Designing a nanobody against a DUF4439 domain-containing protein from Arachnia

Target, the Arachnia DUF4439 domain-containing protein: MSALSAAVTELSGAVSRQSDPWRAAALAQTSAWQGRLLATDPLVGGEPVFPEASPSPSVSQSSDPGVGLTAATQLVMDAATKALEEAQHQPMRLLHLSVLLAAKGLTNPDALPGEVTNEPYQYQDVADKTALGTALTHVWALLQALEKGLGLTPPKDPQHAVLLARHTELKDLRDRLIAMLGTDRPRQDGHYELPSITDAASLQAAQTVLELKLLDGLAGAVAAAGEKDWLNEALAQVPHVQALGGKLPAWPGWVHS

Starting nanobody, numbered sequentially along the chain: EVQLVESGGGLVQPGGSLRLSCAASGFLSDIVANIGWVRRAPGKGEELVARIGVYYGLTYYADSVKGRFTISADISKNTAYLQMNSLRVEDTAVYYCARFRGGDASSASAYIWGQGTLVTVSS

The two are predicted to dock like this:
Amino acid sequence: MSALSAAVTELSGAVSRQSDPWRAAALAQTSAWQGRLLATDPLVGGEPVFPEASPSPSVSQSSDPGVGLTAATQLVMDAATKALEEAQHQPMRLLHLSVLLAAKGLTNPDALPGEVTNEPYQYQDVADKTALGTALTHVWALLQALEKGLGLTPPKDPQHAVLLARHTELKDLRDRLIAMLGTDRPRQDGHYELPSITDAASLQAAQTVLELKLLDGLAGAVAAAGEKDWLNEALAQVPHVQALGGKLPAWPGWVHS
Amino acid sequence: EVQLVESGGGLVQPGGSLRLSCAASGFLSDIVANIGWVRRAPGKGEELVARIGVYYGLTYYADSVKGRFTISADISKNTAYLQMNSLRVEDTAVYYCARFRGGDASSASAYIWGQGTLVTVSS
């Protein structure tokens, strides 16, 4: 059993000792991770093999107090980080990264975990600059949505300063992505197809979708490029999703077409 | 660990105002924090009164208090406030500051509770 699989076992135990709806959602995620991690053979070279999902391990309430939730979550994050650094192929890097990102989401007990969707699959590697270009298109769409939201929000409204701060952060990210891509950057569209934004509620809904898409794009870029700066950016994206009420799925970064 | 220290309750006449405060140790500065008030009146169950997501200022109010109550948060002081105006006799309850799980305004569950503050509205 890998160090990451062992850490996930500990976290499942700690989660099972919780007594509210957060527990059920978090346990569904940790069970999904364990099923996929047990099915993955890290000794097989080349592309990872993704067999049919194994049955989830049984987790029962134990009289043993075990490791606390915070410590167990940190163990998963540490083990997933190491597994990500050691992985040779993009699907394995994305697999370990998804566990890291979703476990980062579990560090905030105020946020409910999302559903088990978009399960990992075998795929061909994506070029670094293609993955970064995808992330850049999501940044452009998100900037456009925030500009519309700023236009609808009076400057003295406390929300205006928060939206402006996020917009400023995303302009910095945009500029770093453009610098990395140079002439390889995708064509910027004049208009992105956005959900209708007419008030604070519709802005929150649109921003939540777009912040989640940016998380997926950053995860793809980390898996493809393997650079630490993009990893830190992907980790920082997690609370931006959650602050809007967005829920991280069990497998952030996996997109099925 | 997060602890919630409540203040600001008391006796007030109908039409009056009160401001409840809830000082949090730890995590209120976390951009995902959700804090608010649940009230319990004699013979009634618990009612979510108001909740705020502290970073974006996203608020939720029970229909019974909309337009009369305002929730706010001051991250720099780790404190949330419930301004209660135009108080009615039916607002009489113990008000519990709480920290909430969930991002959905209508379904969040409180998981950390203060000790409760009595608000009495009577002539």

All structures, and all verdicts on whether a mutation strengthens, weakens or preserves binding, are computed rather than measured.

Step 1. Y111M replaces a tyrosine in the binder's CDR3 that rests against target P109 and D110 and hydrogen-bonds to D110. Predicted binding deteriorates, so the starting design remains the baseline. The mutant cannot be placed reliably on the target. Methionine lacks both the ring and the hydroxyl, and either loss may matter.

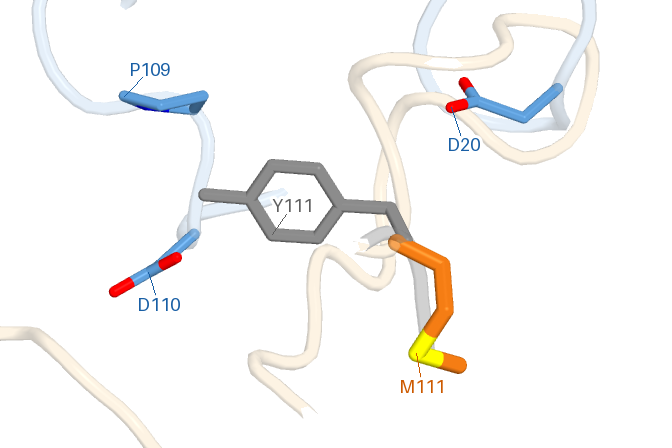
Y111M overlaid on the earlier pose, with the old side chain gray, the new one orange, and target D20, P109 and D110 blue. Here and below, any dashes link polar atoms that lie close in one sampled model; some don't hold up in repeat predictions, and the text doesn't count them.

Step 2. V32Y enlarges a CDR1 valine that contacts target N108, P239, Q242 and A243. Modeling suggests that the binder loses affinity, and valine stays. No dependable binding geometry emerges, perhaps because tyrosine is too bulky for this space.

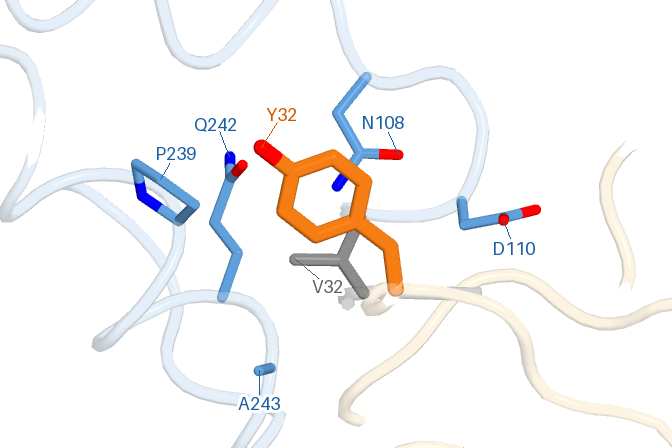
V32Y with target N108, D110, P239, Q242 and A243.

Step 3. I31V trims one carbon from a CDR1 isoleucine lying against target P239, H240 and A243. The mutant is expected to bind less avidly than the baseline and is dropped. Its placement is uncertain, but the patch plausibly needs isoleucine's full reach.

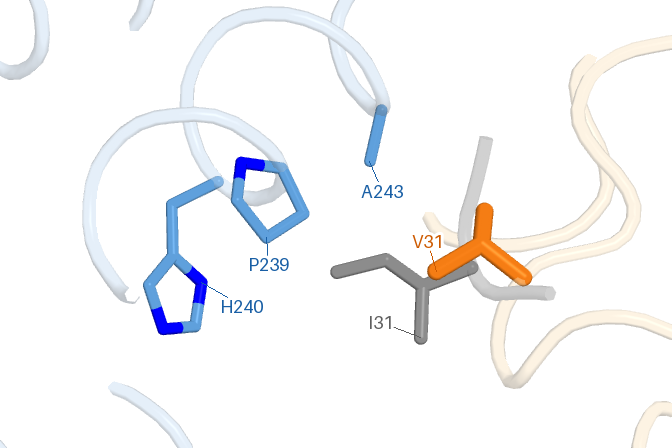
I31V with target P239, H240 and A243.

Step 4. S109G removes a CDR3 side chain that has no consistent contact with the target. Computed binding remains comparable, and the baseline is unchanged. Glycine makes no lasting contact either, and a new one between binder R101 and target D110 brings no evident benefit.

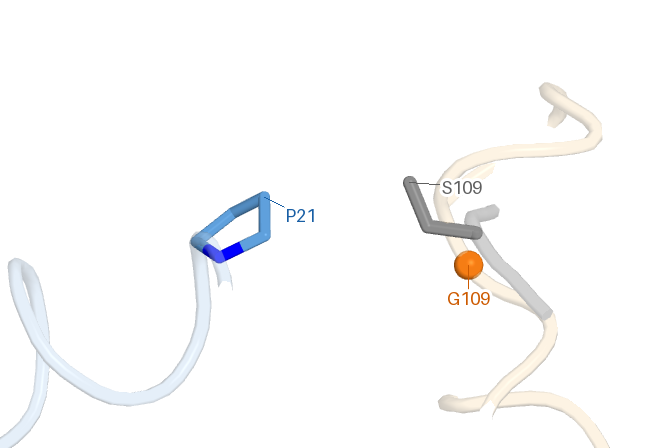
S109G with target P21.

Step 5. G57R puts a long, positively charged side chain on a CDR2 glycine that has no regular partner on the target. Modeling suggests a large gain in affinity, and the mutant becomes the baseline. R57 lies against target P158 and Q159, while binder V32 loses contact with target A243. The gain may come from covering new surface, or from replacing a flexible glycine and steadying the loop.

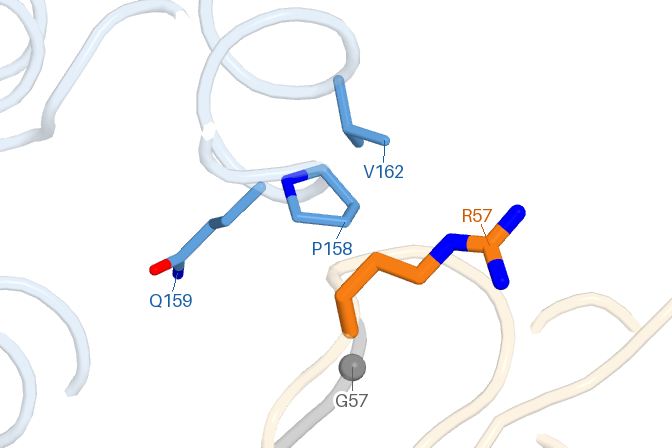
G57R with target P158, Q159 and V162.

Step 6. Y55D substitutes a short acid for a CDR2 tyrosine that sits on target V162 and H240. The mutant is predicted to bind far less avidly than the baseline and is discarded. The nanobody adopts a different pose, with D55 against target T134 and V255. A carboxylate is costly to strip of water and probably cannot replace a ring on the original patch.

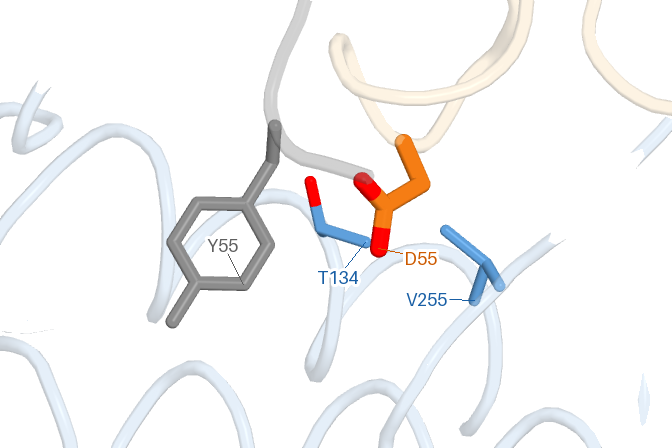
Y55D with target T134 and V255, the earlier binder overlaid on the new pose.

Step 7. F100R changes a CDR3 phenylalanine that only grazes target D110. Predicted binding deteriorates sharply, so phenylalanine is kept. Modeling finds no convincing complex. So slight a contact does not explain the loss, though the ring might support the loop's own shape.

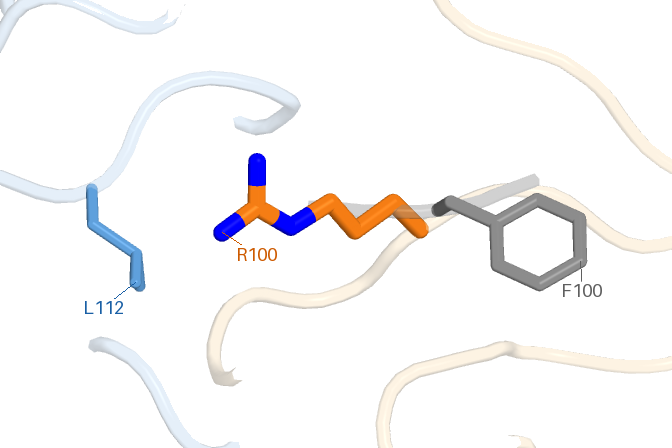
F100R overlaid on the earlier pose, with target L112.

Step 8. N34Y introduces an aromatic ring at a CDR1 asparagine that lightly brushes target D110. Modeling suggests that the binder gains affinity, and the mutation joins G57R in the baseline. Y34 rests on target D110, hydrogen-bonds to it through its own backbone, and also bonds to the backbone of target Q242, A243 and G245. Binder V32 regains its contact with target A243. Tyrosine seems long enough to bridge these two stretches of the target, with a hydroxyl suited to exposed backbone groups.

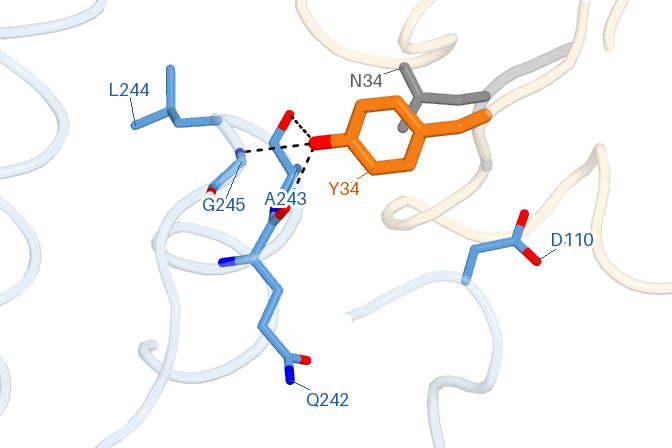
N34Y with target D110, Q242, A243, L244 and G245.

Step 9. Y55N places a small, neutral amide where the CDR2 tyrosine now contacts target V162. The mutant is expected to bind far less avidly than the baseline, and tyrosine stays. N55 touches target A243, and binder Y56 gains a hydrogen bond to target Q207. However, binder I31 and V32 both lose target P239, and Y34 loses its backbone bond to target D110. Since aspartate and asparagine both fare badly, the missing ring is a likelier cause than charge alone.

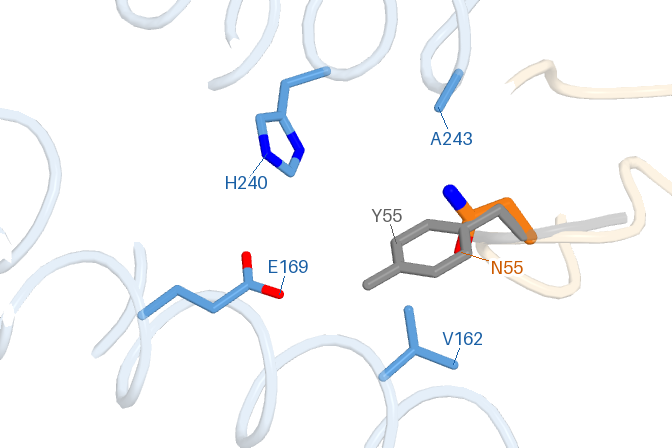
Y55N with target V162, E169, H240 and A243.

Step 10. R57N+G103L shortens the CDR2 arginine lying on target P158 and Q159 and adds a side chain to a CDR3 glycine that skims target G245. Predicted binding improves, and both mutations enter the baseline alongside N34Y. N57 only brushes target D157, P158 and Q159, whereas L103 settles against G245. Binder Y34 loses its bonds to the backbone of target A243 and G245. Leucine's added packing may help, but the effects of the two mutations cannot be separated.

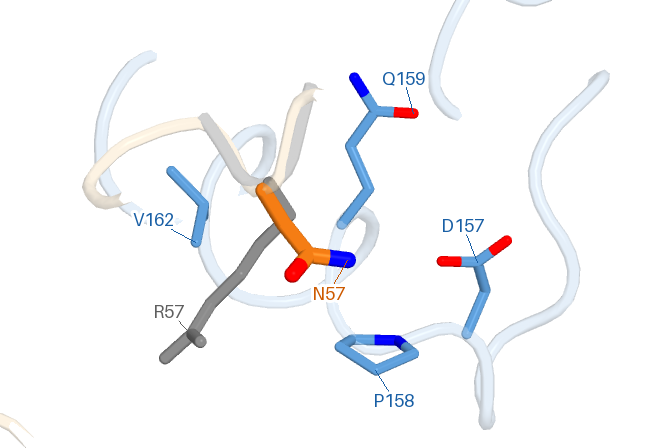
R57N with target D157, P158, Q159 and V162.

Step 11. Y56I+Y111P replaces two tyrosines. Y56 in CDR2 covers target V162, A243 and L244 and hydrogen-bonds to H240, while Y111 in CDR3 touches and hydrogen-bonds to target D110. Modeling suggests a large loss of affinity, and the baseline stands. No reliable pose is found. Both hydroxyls are gone and proline may distort CDR3, but neither mutation can be blamed alone.

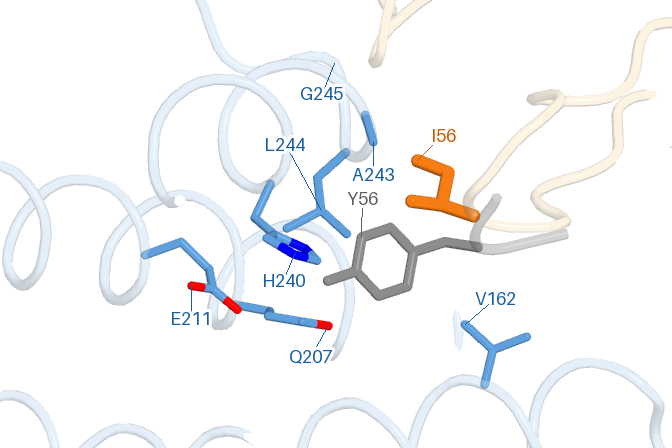
Y56I overlaid on the earlier pose, with target V162, Q207, H240, A243 and L244.

Step 12. Y34A+R101Q alters CDR1 and CDR3 together. Y34 contacts target D110 and A111, with hydrogen bonds to D110 and Q242, while R101 lies on target W22 and L112 and bonds to the P109 backbone. The mutant is predicted to bind far less avidly than the baseline and is set aside. Its position on the target is unresolved. The shorter side chains probably fail to reach their partners, although each one's share of the loss is unknown.

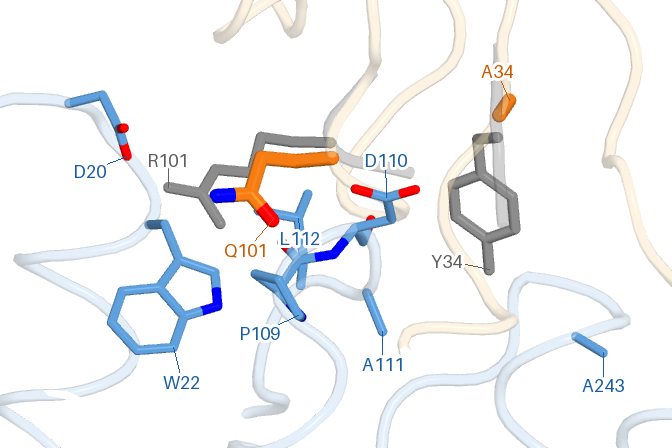
Y34A+R101Q overlaid on the earlier pose, with target W22, P109, D110, A111 and L112.

Step 13. R99K exchanges the CDR3 arginine that forms a salt bridge with target D110 for lysine. Computed binding remains comparable, and the baseline keeps arginine. K99 makes the same salt bridge, suggesting that positive charge matters more here than the group carrying it.

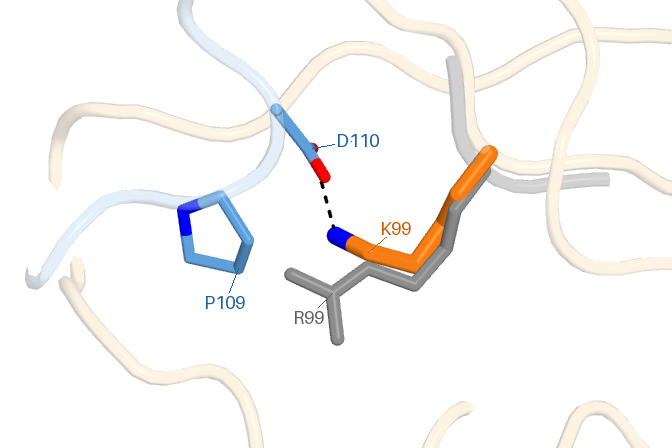
R99K with target P109 and D110.

Step 14. Y55F takes the hydroxyl off the CDR2 tyrosine, which now lies against target V162, H240 and A243. Modeling suggests that the binder retains its affinity, and the baseline is unchanged. F55 keeps the same partners. Taken with Y55D and Y55N, this points to the ring as the useful part of the residue.

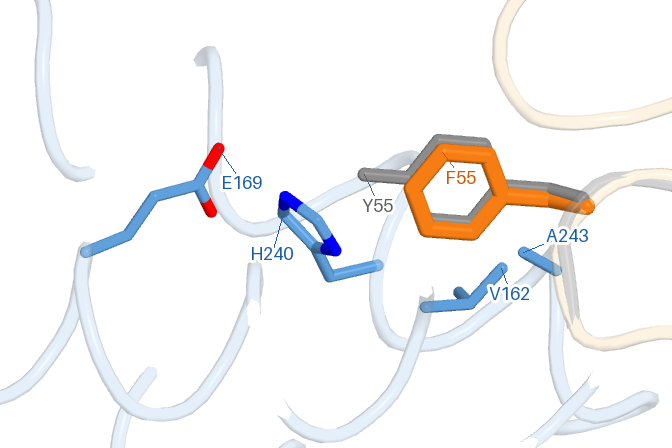
Y55F with target V162, E169, H240 and A243.

Step 15. L103V shortens the CDR3 leucine resting on target G245. The mutant is expected to bind about as avidly as the baseline, so leucine stays. V103 still reaches G245. Binder V32 picks up target D110, and Y34 gains packing and a hydrogen bond at target A243, without a clear net benefit. A smaller aliphatic group appears sufficient.

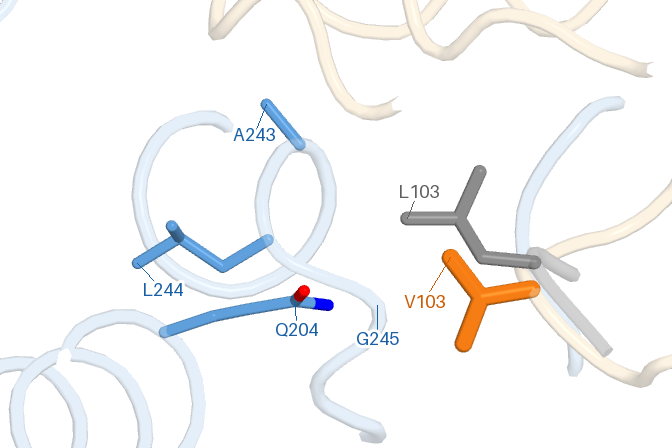
L103V with target Q204, A243, L244 and G245.

Step 16. I31Y+Y56W enlarges two side chains. I31 in CDR1 contacts target P239, H240 and A243, while Y56 in CDR2 covers target V162, A243 and L244 and hydrogen-bonds to H240. Predicted binding deteriorates, and the pair is dropped. Y31 merely grazes target A243. W56 spreads over target V162, L163, R166, Q207, A243 and L244, and its backbone bonds to Q159, but the H240 bond is gone. The losses around P239 and H240 may outweigh tryptophan's wider coverage, though neither mutation is tested alone.

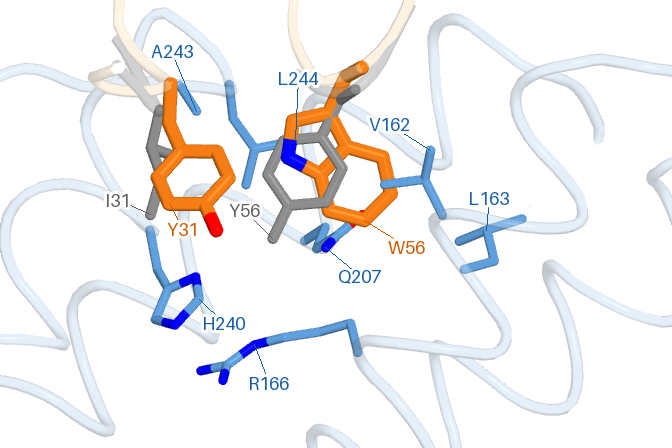
I31Y+Y56W with target V162, L163, R166, Q207, H240, A243 and L244.

Step 17. L103I moves the branch point of the CDR3 side chain that sits on target G245. Modeling suggests that affinity is retained, and leucine remains. I103 also contacts G245, and binder Y34 recovers its bonds to the backbone of target A243 and G245. The exact aliphatic shape seems to matter little.

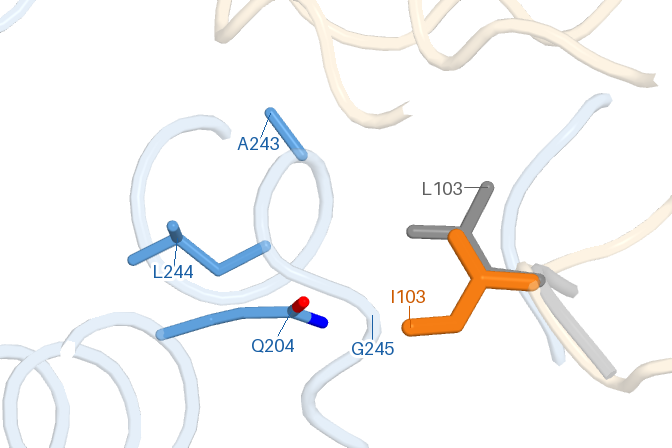
L103I with target Q204, A243, L244 and G245.

The best design is the baseline set at step 10, which differs from the start by N34Y+G57N+G103L. It is predicted to bind far better than the starting nanobody, and its interface is modeled with confidence.

Final nanobody: EVQLVESGGGLVQPGGSLRLSCAASGFLSDIVAYIGWVRRAPGKGEELVARIGVYYNLTYYADSVKGRFTISADISKNTAYLQMNSLRVEDTAVYYCARFRGLDASSASAYIWGQGTLVTVSS

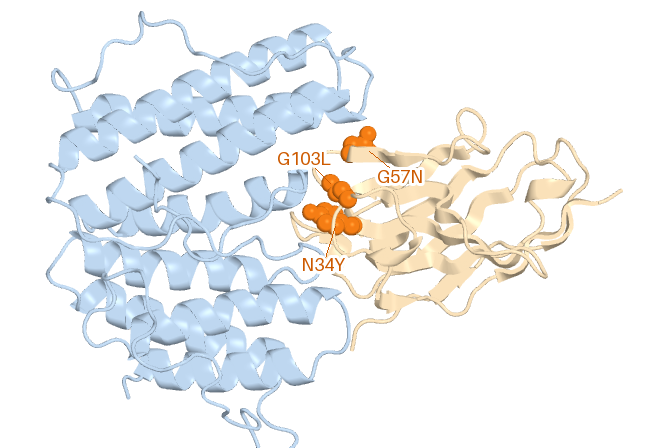
The final complex, with the target pale blue, the binder pale orange, and side chains that differ from the start as orange spheres.

The predictions favor a binder that holds both the target loop around D110 and the surface formed by V162 and P239 to G245. At the loop, they favor a positive charge at binder position 99, either arginine or lysine, and tyrosine at 111. Binder R101 and the G102 backbone add hydrogen bonds there, and tyrosine at 34 links the loop to target Q242.

On the other surface, the predictions favor closely fitted hydrophobic side chains: isoleucine at binder position 31, valine at 32, and tyrosine or phenylalanine at 55, with Y56 and L58 packing alongside. Leucine, valine and isoleucine serve about equally at 103. Arginine is favored over glycine at 57, and asparagine works there in combination with L103.

The changes to avoid are shrinking I31, putting a bulky ring at 32, placing small polar residues at 55, and replacing F100 with arginine or Y111 with methionine. Evidence for keeping Y56 and R101 comes only from paired mutations, so it is less certain.